User: The target is a cell wall-associated hydrolase from Halomonadaceae.

Target sequence: MNEISGRERKAMAALGRWIVMMSMLLLMAGCATTASRAPLKVTDGPVDGRRQKVIATAQRSVGVPYKLGGTSINDGVDCSGLALLAYRQAGVALPRSSNQQYHFLPKARVAQPGDLLFFGSKGQAWHVGLYVGNNTMIHAPGKGRKVQKTSLDVAYWKSHYLGAGRLAP

Starting minibinder: MSDEELEAFLRKFLKESGLEIDALYKVMKQLVRVYGKTPEGREVFRRVWKDLNYPEFDDLLKQ

Predicted complex (target, then binder):
């Protein structure tokens, strides 16, 4: 019967302790990597005709009543219904919910006019607005209200910002 | 202004003013400074804003 030498047992025990220590460091590093919210950054400038159509549709929607599940300027819209209606003018078929839209579009670190701004928590969007330039979005804010312009300096919306979705080809 | 009069004013103002949210926020801030000095007055603002779905004003009532 072969016995492992005391030196080999000590080396194996030391290796085990190193593996445990490195694993614990990785777990602590993983905990420290909790994602922070992306900063809300916008840029303005000339936009192409597709973006102009999207923005014009959002602007025409100002004053339309909020309606949960709505996608019609004539009957009312919810937040993602407004985005869907506007993006249709650029030939883009968005999914129905704001969270699906958030995960569908390419991310933009800096939003330009015509891009979508997503709001929510823990990587799940529960609201969407359309950036129209001049630090302003158009959105359907909720039941009992109407499609409106809202400054991106409003603390509530800034604090719930998740990221931007780019109007994609 | 009584709490009942304040509530009626706030509901009418928020429904009818036609102001953009930035202007509404500034007006709400001033009204809280004048009429939100008591817990009863602050509760009027909280109730109306919740009922009319204005979460944008919530930070005006933080201690």
């Amino acid at each position: 019967m072969n016995e492992i030498s005391g030196r080999e047992r000590k080396a194996m025990a030391a290796l085990g302790r190193w593996i445990v220590m490195m694993s614990m460091l990785l777990l602590m590093a993983g905990c420290a990597t909790t994602a922070s919210r992306a900063p809300l950054k916008v840029t303005d400038g000339p936009v192409d005709g597709r973006r102009q159509k999207v923005i014009a549709t959002a602007q025409r929607s100002v004053g339309v009543p909020y309606k949960l599940g709505g996608t019609s300027i004539n009957d009312g819209v919810d937040c993602s219904g407004l985005a869907l209606l506007a993006y249709r003018q650029a030939g883009v078929a968005l999914p129905r919910s704001s969270n699906q839209q958030y995960h569908f579009l390419p991310k933009a670190r800096v939003a330009q006019p015509g891009d979508l701004l997503f709001f929510g928590s823990k990587g799940q969007a529960w609201h969407v607005g359309l950036y129209v330039g001049n630090n302003t979005m158009i959105h359907a804010p909720g039941k009992g209200r109407k499609v409106q312009k809202t400054s991106l300096d409003v603390a509530y919306w800034k604090s719930h910002y998740l990221g931007a979705g780019r109007l994609a080809p | 202004m009584s709490d009942e009069e304040l509530e009626a004013f706030l509901r009418k103002f928020l429904k009818e003013s036609g102001l953009e949210i930035d202007a509404l926020y500034k007006v709400m801030k001033q009204l809280v400074r004048v009429y939100g000095k008591t817990p009863e007055g602050r509760e009027v603002f909280r109730r109306v804003w919740k009922d009319l779905n204005y979460p944008e004003f919530d930070d005006l009532l933080k201690q």

Model: All structures here are computed rather than measured, as is every verdict on whether a mutation strengthens, weakens or maintains binding.

User: Could Leu52Asn/Tyr54Glu give the binder a tighter predicted hold on the target?

Model: No, the modelled hold is far looser. In the starting binder's loop, Tyr54 rests against target Arg145 and Leu52 grazes it. Glutamate could in principle pair with arginine, but the variant has no reliable pose. Losing the aromatic and greasy surfaces may outweigh any charge attraction.

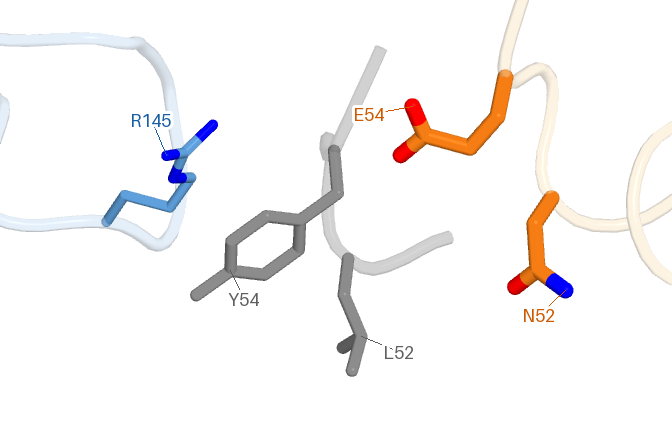
Leu52Asn/Tyr54Glu overlaid on the starting pose near Arg145, with old side chains gray, new ones orange and target residues blue. Only one of the repeated predictions is pictured each time, with dashes for its possible hydrogen bonds; only those that persist from model to model count as bonds in the text.

User: Should Ile21Leu/Glu56Asp be considered a gain-of-binding variant in the predictions?

Model: No, it loses much of its predicted binding and has no dependable placement. Binder Ile21 touches target Thr150, while binder Glu56 forms a salt bridge with target Arg145, hydrogen-bonds to Trp157 and lies against Val154 and Trp157. The shorter aspartate may not reach these partners, though the reshaped position 21 could also matter.

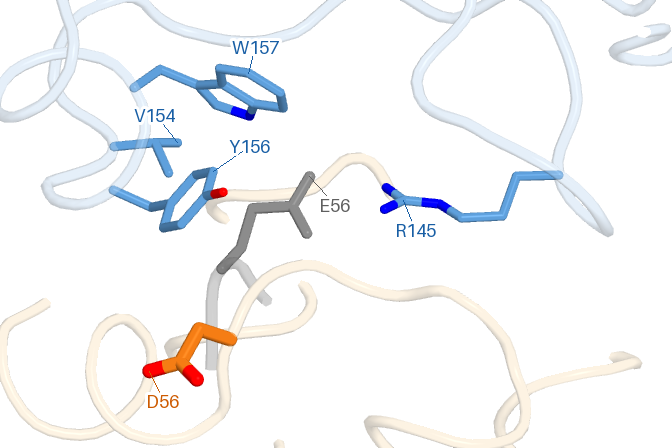
Glu56Asp overlaid on the starting pose, with target Arg145, Val154, Tyr156 and Trp157.

User: Is predicted binding diminished in Glu20Ser/Ile21Phe?

Model: No, it is predicted to be enhanced. Neither residue at binder position 20 makes a lasting contact, but Phe21, in helix 2, covers target Gln148 as well as Thr150. Its broad ring plausibly suits that strand. The pose also shifts: binder Asp22 gains a hydrogen bond to the backbone of target Ser151, and binder Glu56 meets target Tyr156. With both mutations, this becomes the current lead.

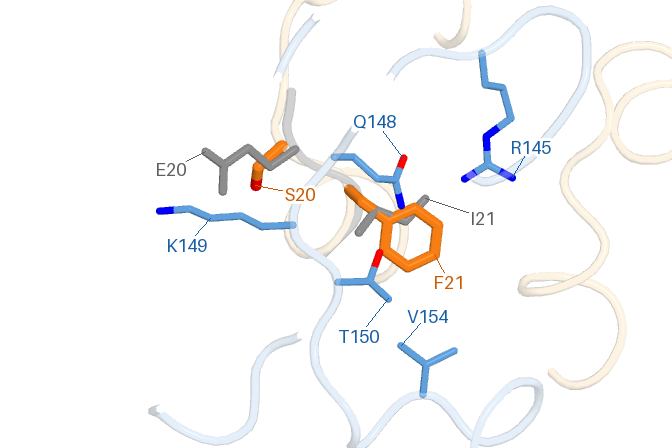
Glu20Ser/Ile21Phe, with the old binder overlaid on the new pose, near target Arg145, Gln148 and Thr150.

User: How does Leu10Val/Phe21Ile alter modelled recognition of the target?

Model: Predicted recognition worsens. Binder position 10 has no stable contact either way. Ile21 keeps target Thr150 but loses Gln148, the pose shifts, and the new contacts of binder Asp22 and Glu56 disappear. Since Ser20 remains, this points to phenylalanine as the source of the earlier gain, although Leu10Val clouds the comparison.

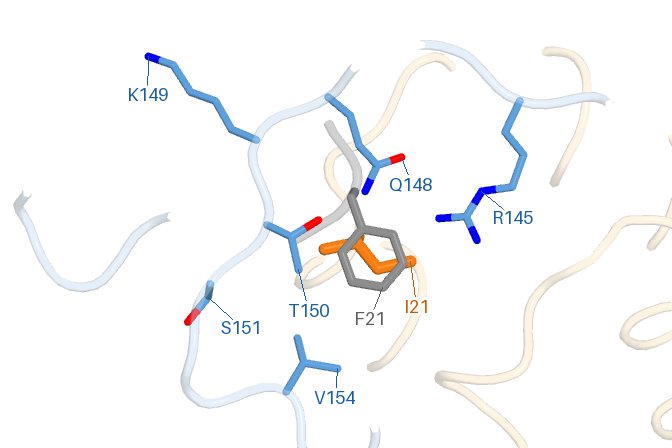
Phe21Ile beside target Gln148, Lys149, Thr150 and Ser151.

User: Is Leu31Phe/Asp59Trp predicted to bind worse than the current lead?

Model: No, it is predicted to bind far better. In binder helix 4, Asp59 only brushes target Ala155 and Tyr156, whereas Trp59 lies across Ala155, Tyr156, Ser159 and His160. The large indole seems well matched to this partly aromatic helical surface. Binder Asp22 also settles against target Ser151, and binder Tyr25 now contacts target Val154 and hydrogen-bonds to the Ala155 backbone. Position 31 has no steady contact before or after, but Phe31 could help indirectly. Both mutations carry forward in the new lead.

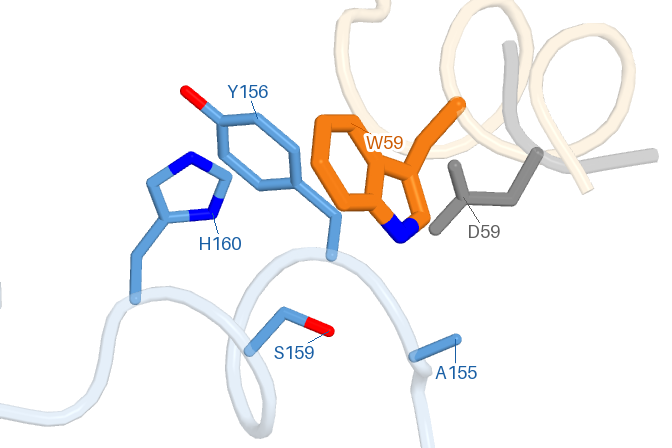
Asp59Trp beside target Ala155, Tyr156, Ser159 and His160.

User: Could Phe21Thr/Trp59Asp tighten the modelled hold?

Model: No, the predicted hold is much looser, with no trustworthy pose. Small polar side chains replace the binder's rings on target Gln148 and Thr150 and on the helix around Tyr156, probably leaving both patches poorly covered.

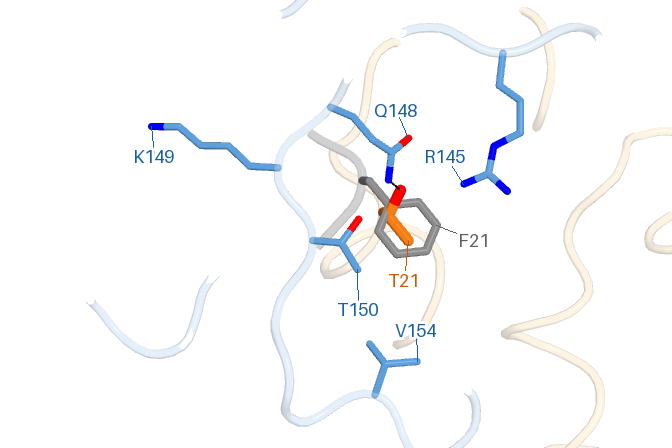
Phe21Thr beside target Gln148, Lys149 and Thr150.

User: Does Phe21Tyr/Pro55Val count as a predicted gain of binding?

Model: No, it is a large predicted loss, and the placement is uncertain. Tyrosine adds a hydroxyl to the ring facing target Gln148 and Thr150, while valine replaces the rigid proline in binder helix 4 that touches target Tyr156. Either could disturb the fit.

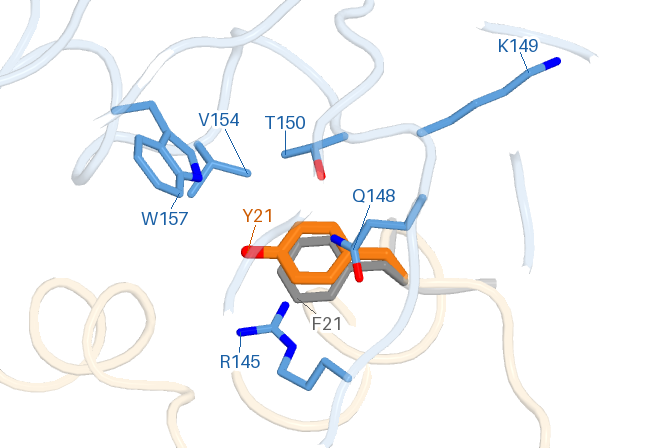
Phe21Tyr near target Arg145, Gln148, Thr150 and Trp157.

User: Is computed binding diminished in Phe21Trp/Trp59Tyr?

Model: Yes, computed binding falls steeply, and no clear pose emerges. Both binder positions stay aromatic, so a ring alone is apparently not enough. Tryptophan may be too bulky at target Gln148 and Thr150, or tyrosine too small to span Ala155 through His160.

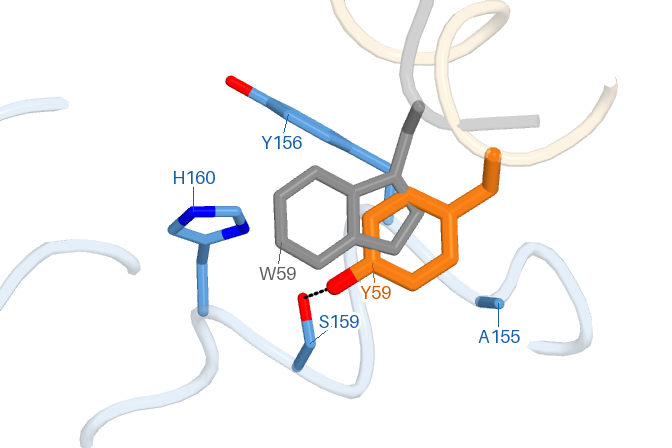
Trp59Tyr beside target Ala155, Tyr156, Ser159 and His160.

User: What does Phe21Tyr/Tyr54Trp do to predicted recognition?

Model: Modelled recognition becomes much worse, without a reliable pose. The binder's ring against target Arg145 grows, and the one against Thr150 again gains a hydroxyl. Both Tyr21 variants fare badly, suggesting the hydroxyl is unwelcome, but neither tests it alone.

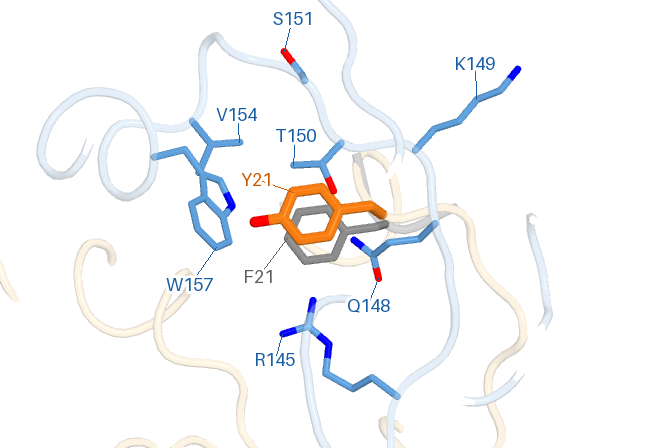
Phe21Tyr near target Gln148, Thr150, Ser151 and Val154.

User: Is Asn53His/Glu56Arg expected to bind worse than the current lead?

Model: Yes, it is expected to bind far worse, and it cannot be placed with confidence. In the lead, binder Asn53 hydrogen-bonds to the backbone of target Lys143, and its own backbone bonds to target Arg145. Histidine changes that side chain's geometry, while Arg56 puts a probably repulsive positive charge where glutamate pairs with Arg145.

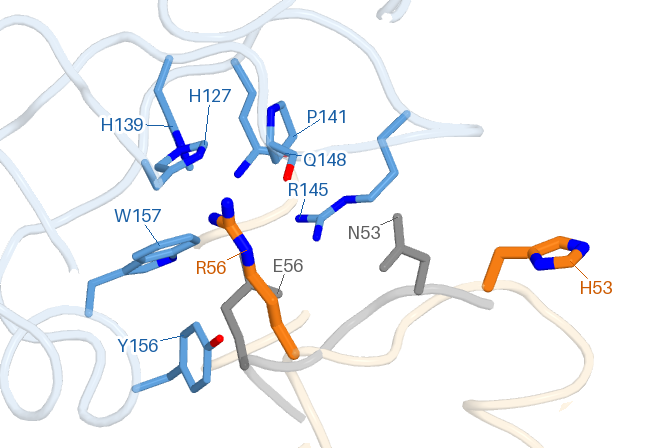
Asn53His/Glu56Arg overlaid on the lead's pose, near target Arg145, Tyr156 and Trp157.

User: Might Leu52Ile/Tyr54Glu give a tighter predicted hold?

Model: No, the computed hold is far looser. Binder position 52 loses its faint touch on target Arg145, but Glu54 still lies against that arginine, and binder Trp59 even gains a hydrogen bond to target Ser159. These contacts do not explain so large a drop. Glutamate forms no salt bridge here and may be a poor substitute for tyrosine's flat face.

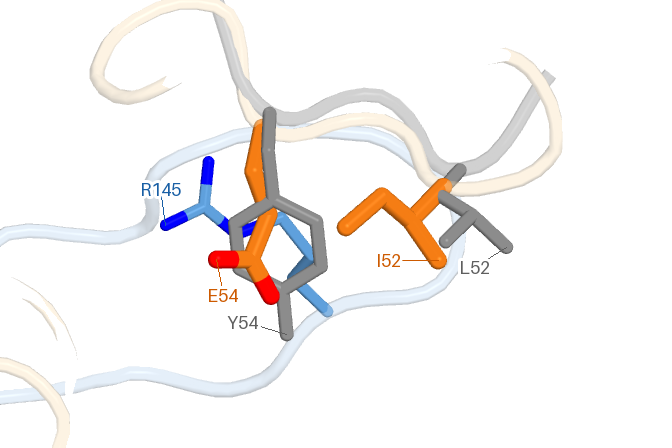
Leu52Ile/Tyr54Glu beside target Arg145.

User: Should Tyr54Glu/Pro55Asp be considered a predicted gain-of-binding variant?

Model: No, it loses predicted binding heavily and has no settled pose. Acids replace the binder residues resting on target Arg145 and Tyr156. Next to binder Glu56, they may crowd negative charge together while giving up packing surface.

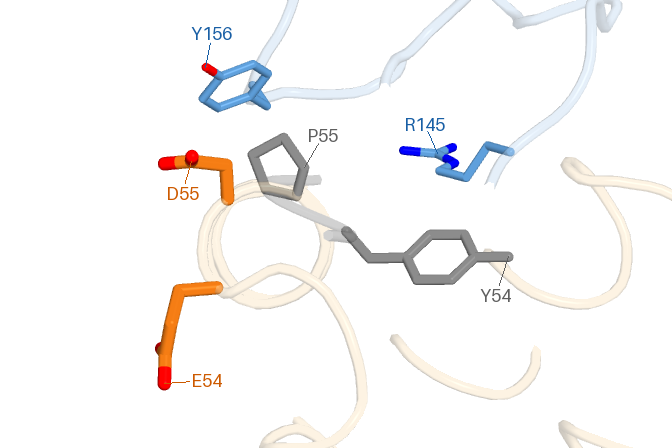
Tyr54Glu/Pro55Asp overlaid on the lead's pose, with target Arg145 and Tyr156.

User: Is modelled binding diminished in Pro55Leu/Glu56Trp?

Model: Yes, modelled binding drops sharply, leaving the pose unresolved. Leucine replaces the compact proline at target Tyr156, and tryptophan cannot reproduce the salt bridge from binder Glu56 to target Arg145. Extra hydrophobic bulk seems not to compensate.

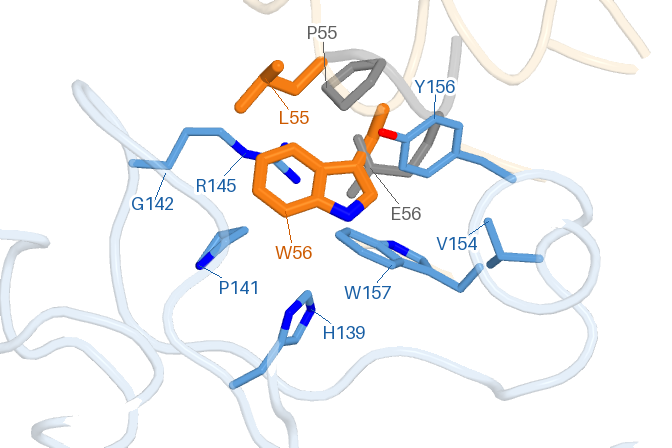
Pro55Leu/Glu56Trp overlaid on the lead's pose, near target Arg145, Tyr156 and Trp157.

User: How does Asn53Asp/Glu56Thr alter computed recognition?

Model: Predicted recognition deteriorates greatly, with no dependable pose. Aspartate lacks the amide hydrogen that binder Asn53 probably donates to the backbone of target Lys143. Threonine is uncharged and likely too short to link target Arg145 and Trp157.

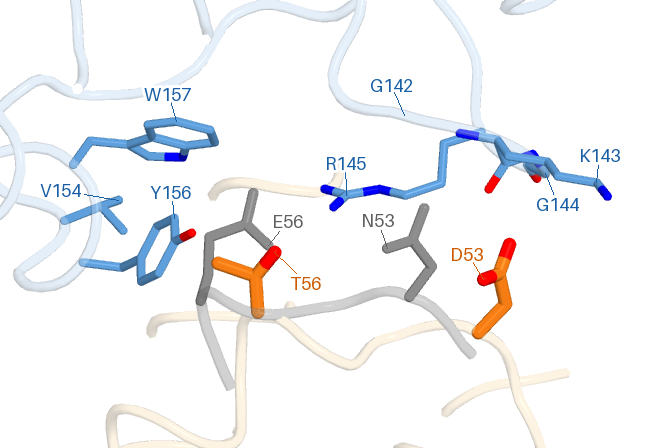
Asn53Asp/Glu56Thr overlaid on the lead's pose, near target Lys143, Arg145 and Trp157.

User: Is Asp22Ala/Asn53Asp a worse predicted binder than the current lead?

Model: Yes, its predicted binding is far worse and its placement doubtful. Binder Asp22 sits against target Thr150 and Ser151, and alanine cannot make its hydrogen bond to the Ser151 backbone. With Asp53 also present, the variant may lose bonds to both the target's strand and its loop.

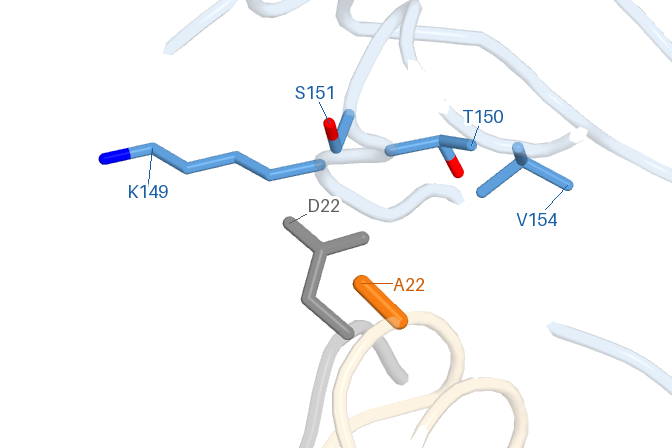
Asp22Ala overlaid on the lead's pose, near target Thr150 and Ser151.

User: Could Asn53Gln/Trp59Ala strengthen the modelled hold?

Model: No, the predicted hold is much weaker, and no convincing pose appears. Glutamine keeps the amide but may overshoot the backbone of target Lys143. Alanine removes the binder's indole from the helix around target Tyr156, so asparagine's length cannot be judged separately.

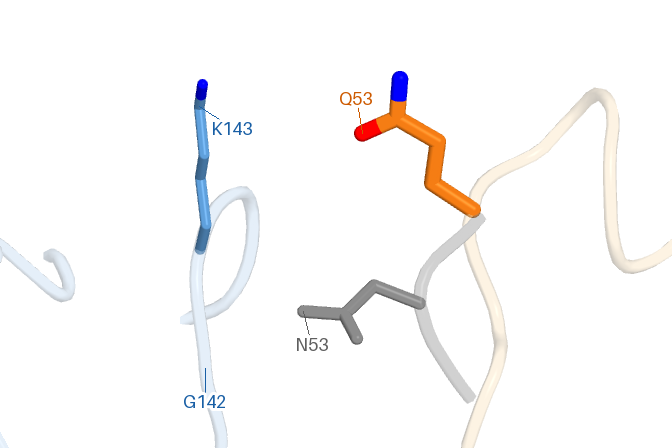
Asn53Gln overlaid on the lead's pose, with target Gly142 and Lys143.

User: Is Asp22Gly/Tyr54Leu a gain-of-binding variant in the predictions?

Model: No, it shows a large predicted loss and lacks a firm pose. Glycine removes the side chain bonding to target Ser151 and may loosen binder helix 2. Leucine stays hydrophobic but offers target Arg145 no aromatic face.

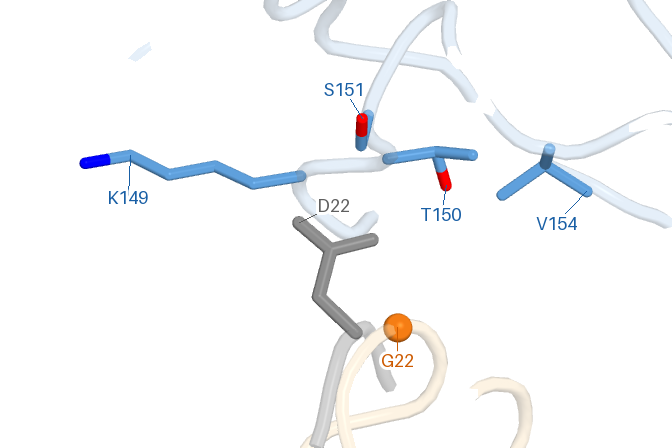
Asp22Gly overlaid on the lead's pose, near target Thr150 and Ser151.

User: Is predicted binding diminished in Asp22Pro/Tyr25Leu?

Model: Yes, predicted binding is greatly diminished, with no reliable placement. Proline cannot supply the side-chain bond to target Ser151 and could distort binder helix 2. Leucine might still touch target Val154, but lacks the hydroxyl with which binder Tyr25 reaches the backbone of target Ala155.

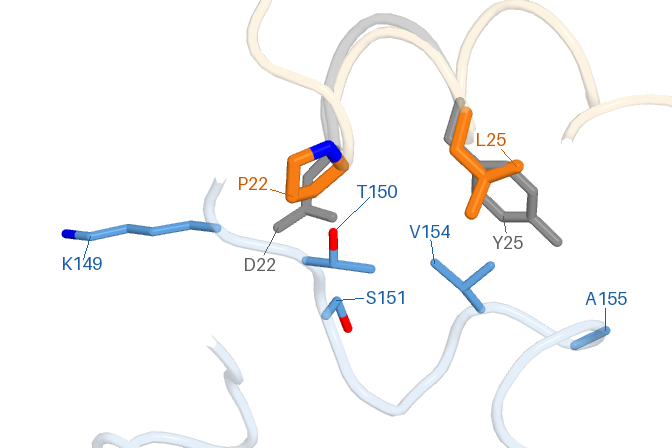
Asp22Pro/Tyr25Leu overlaid on the lead's pose, near target Ser151, Val154 and Ala155.

User: Which design comes out best overall?

Model: The lead carrying Glu20Ser/Ile21Phe/Leu31Phe/Asp59Trp. It is predicted to bind far better than the starting design, and its modelled interface is confident.

Final sequence: MSDEELEAFLRKFLKESGLSFDALYKVMKQFVRVYGKTPEGREVFRRVWKDLNYPEFDWLLKQ

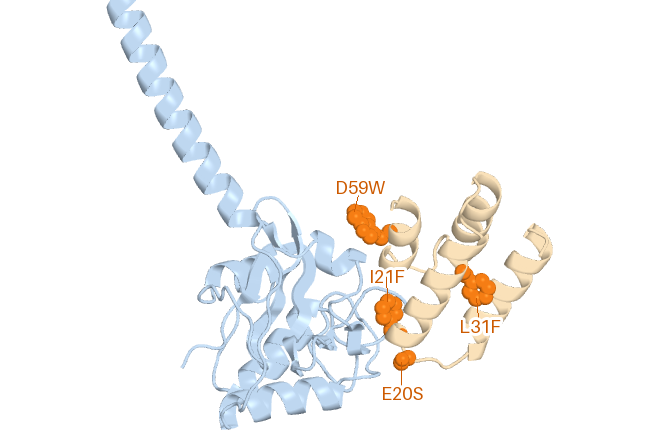
The final complex, with the target pale blue, the binder pale orange and side chains that differ from the start as orange spheres.

User: What does this target want from a binder?

Model: The predictions favor aromatic packing supported by well-placed polar bonds. From binder helix 2, they favor phenylalanine at 21 over target Gln148 and Thr150, aspartate at 22 bonding to the Ser151 backbone, and tyrosine at 25 reaching Val154 and the Ala155 backbone. In the binder's loop, they favor asparagine at 53 for the target's Lys143 backbone and tyrosine at 54 against Arg145. From binder helix 4, they favor proline at 55 on target Tyr156, glutamate at 56 linking Arg145 and Trp157, and tryptophan at 59 across Ala155, Tyr156, Ser159 and His160.

They disfavor shrinking or swapping the rings at binder positions 21 and 59, putting glutamate at 54, shortening, neutralising or reversing the charge of Glu56, and removing the hydrogen-bonding groups at 22, 25 and 53. Because every variant pairs mutations, each single-position preference remains an inference.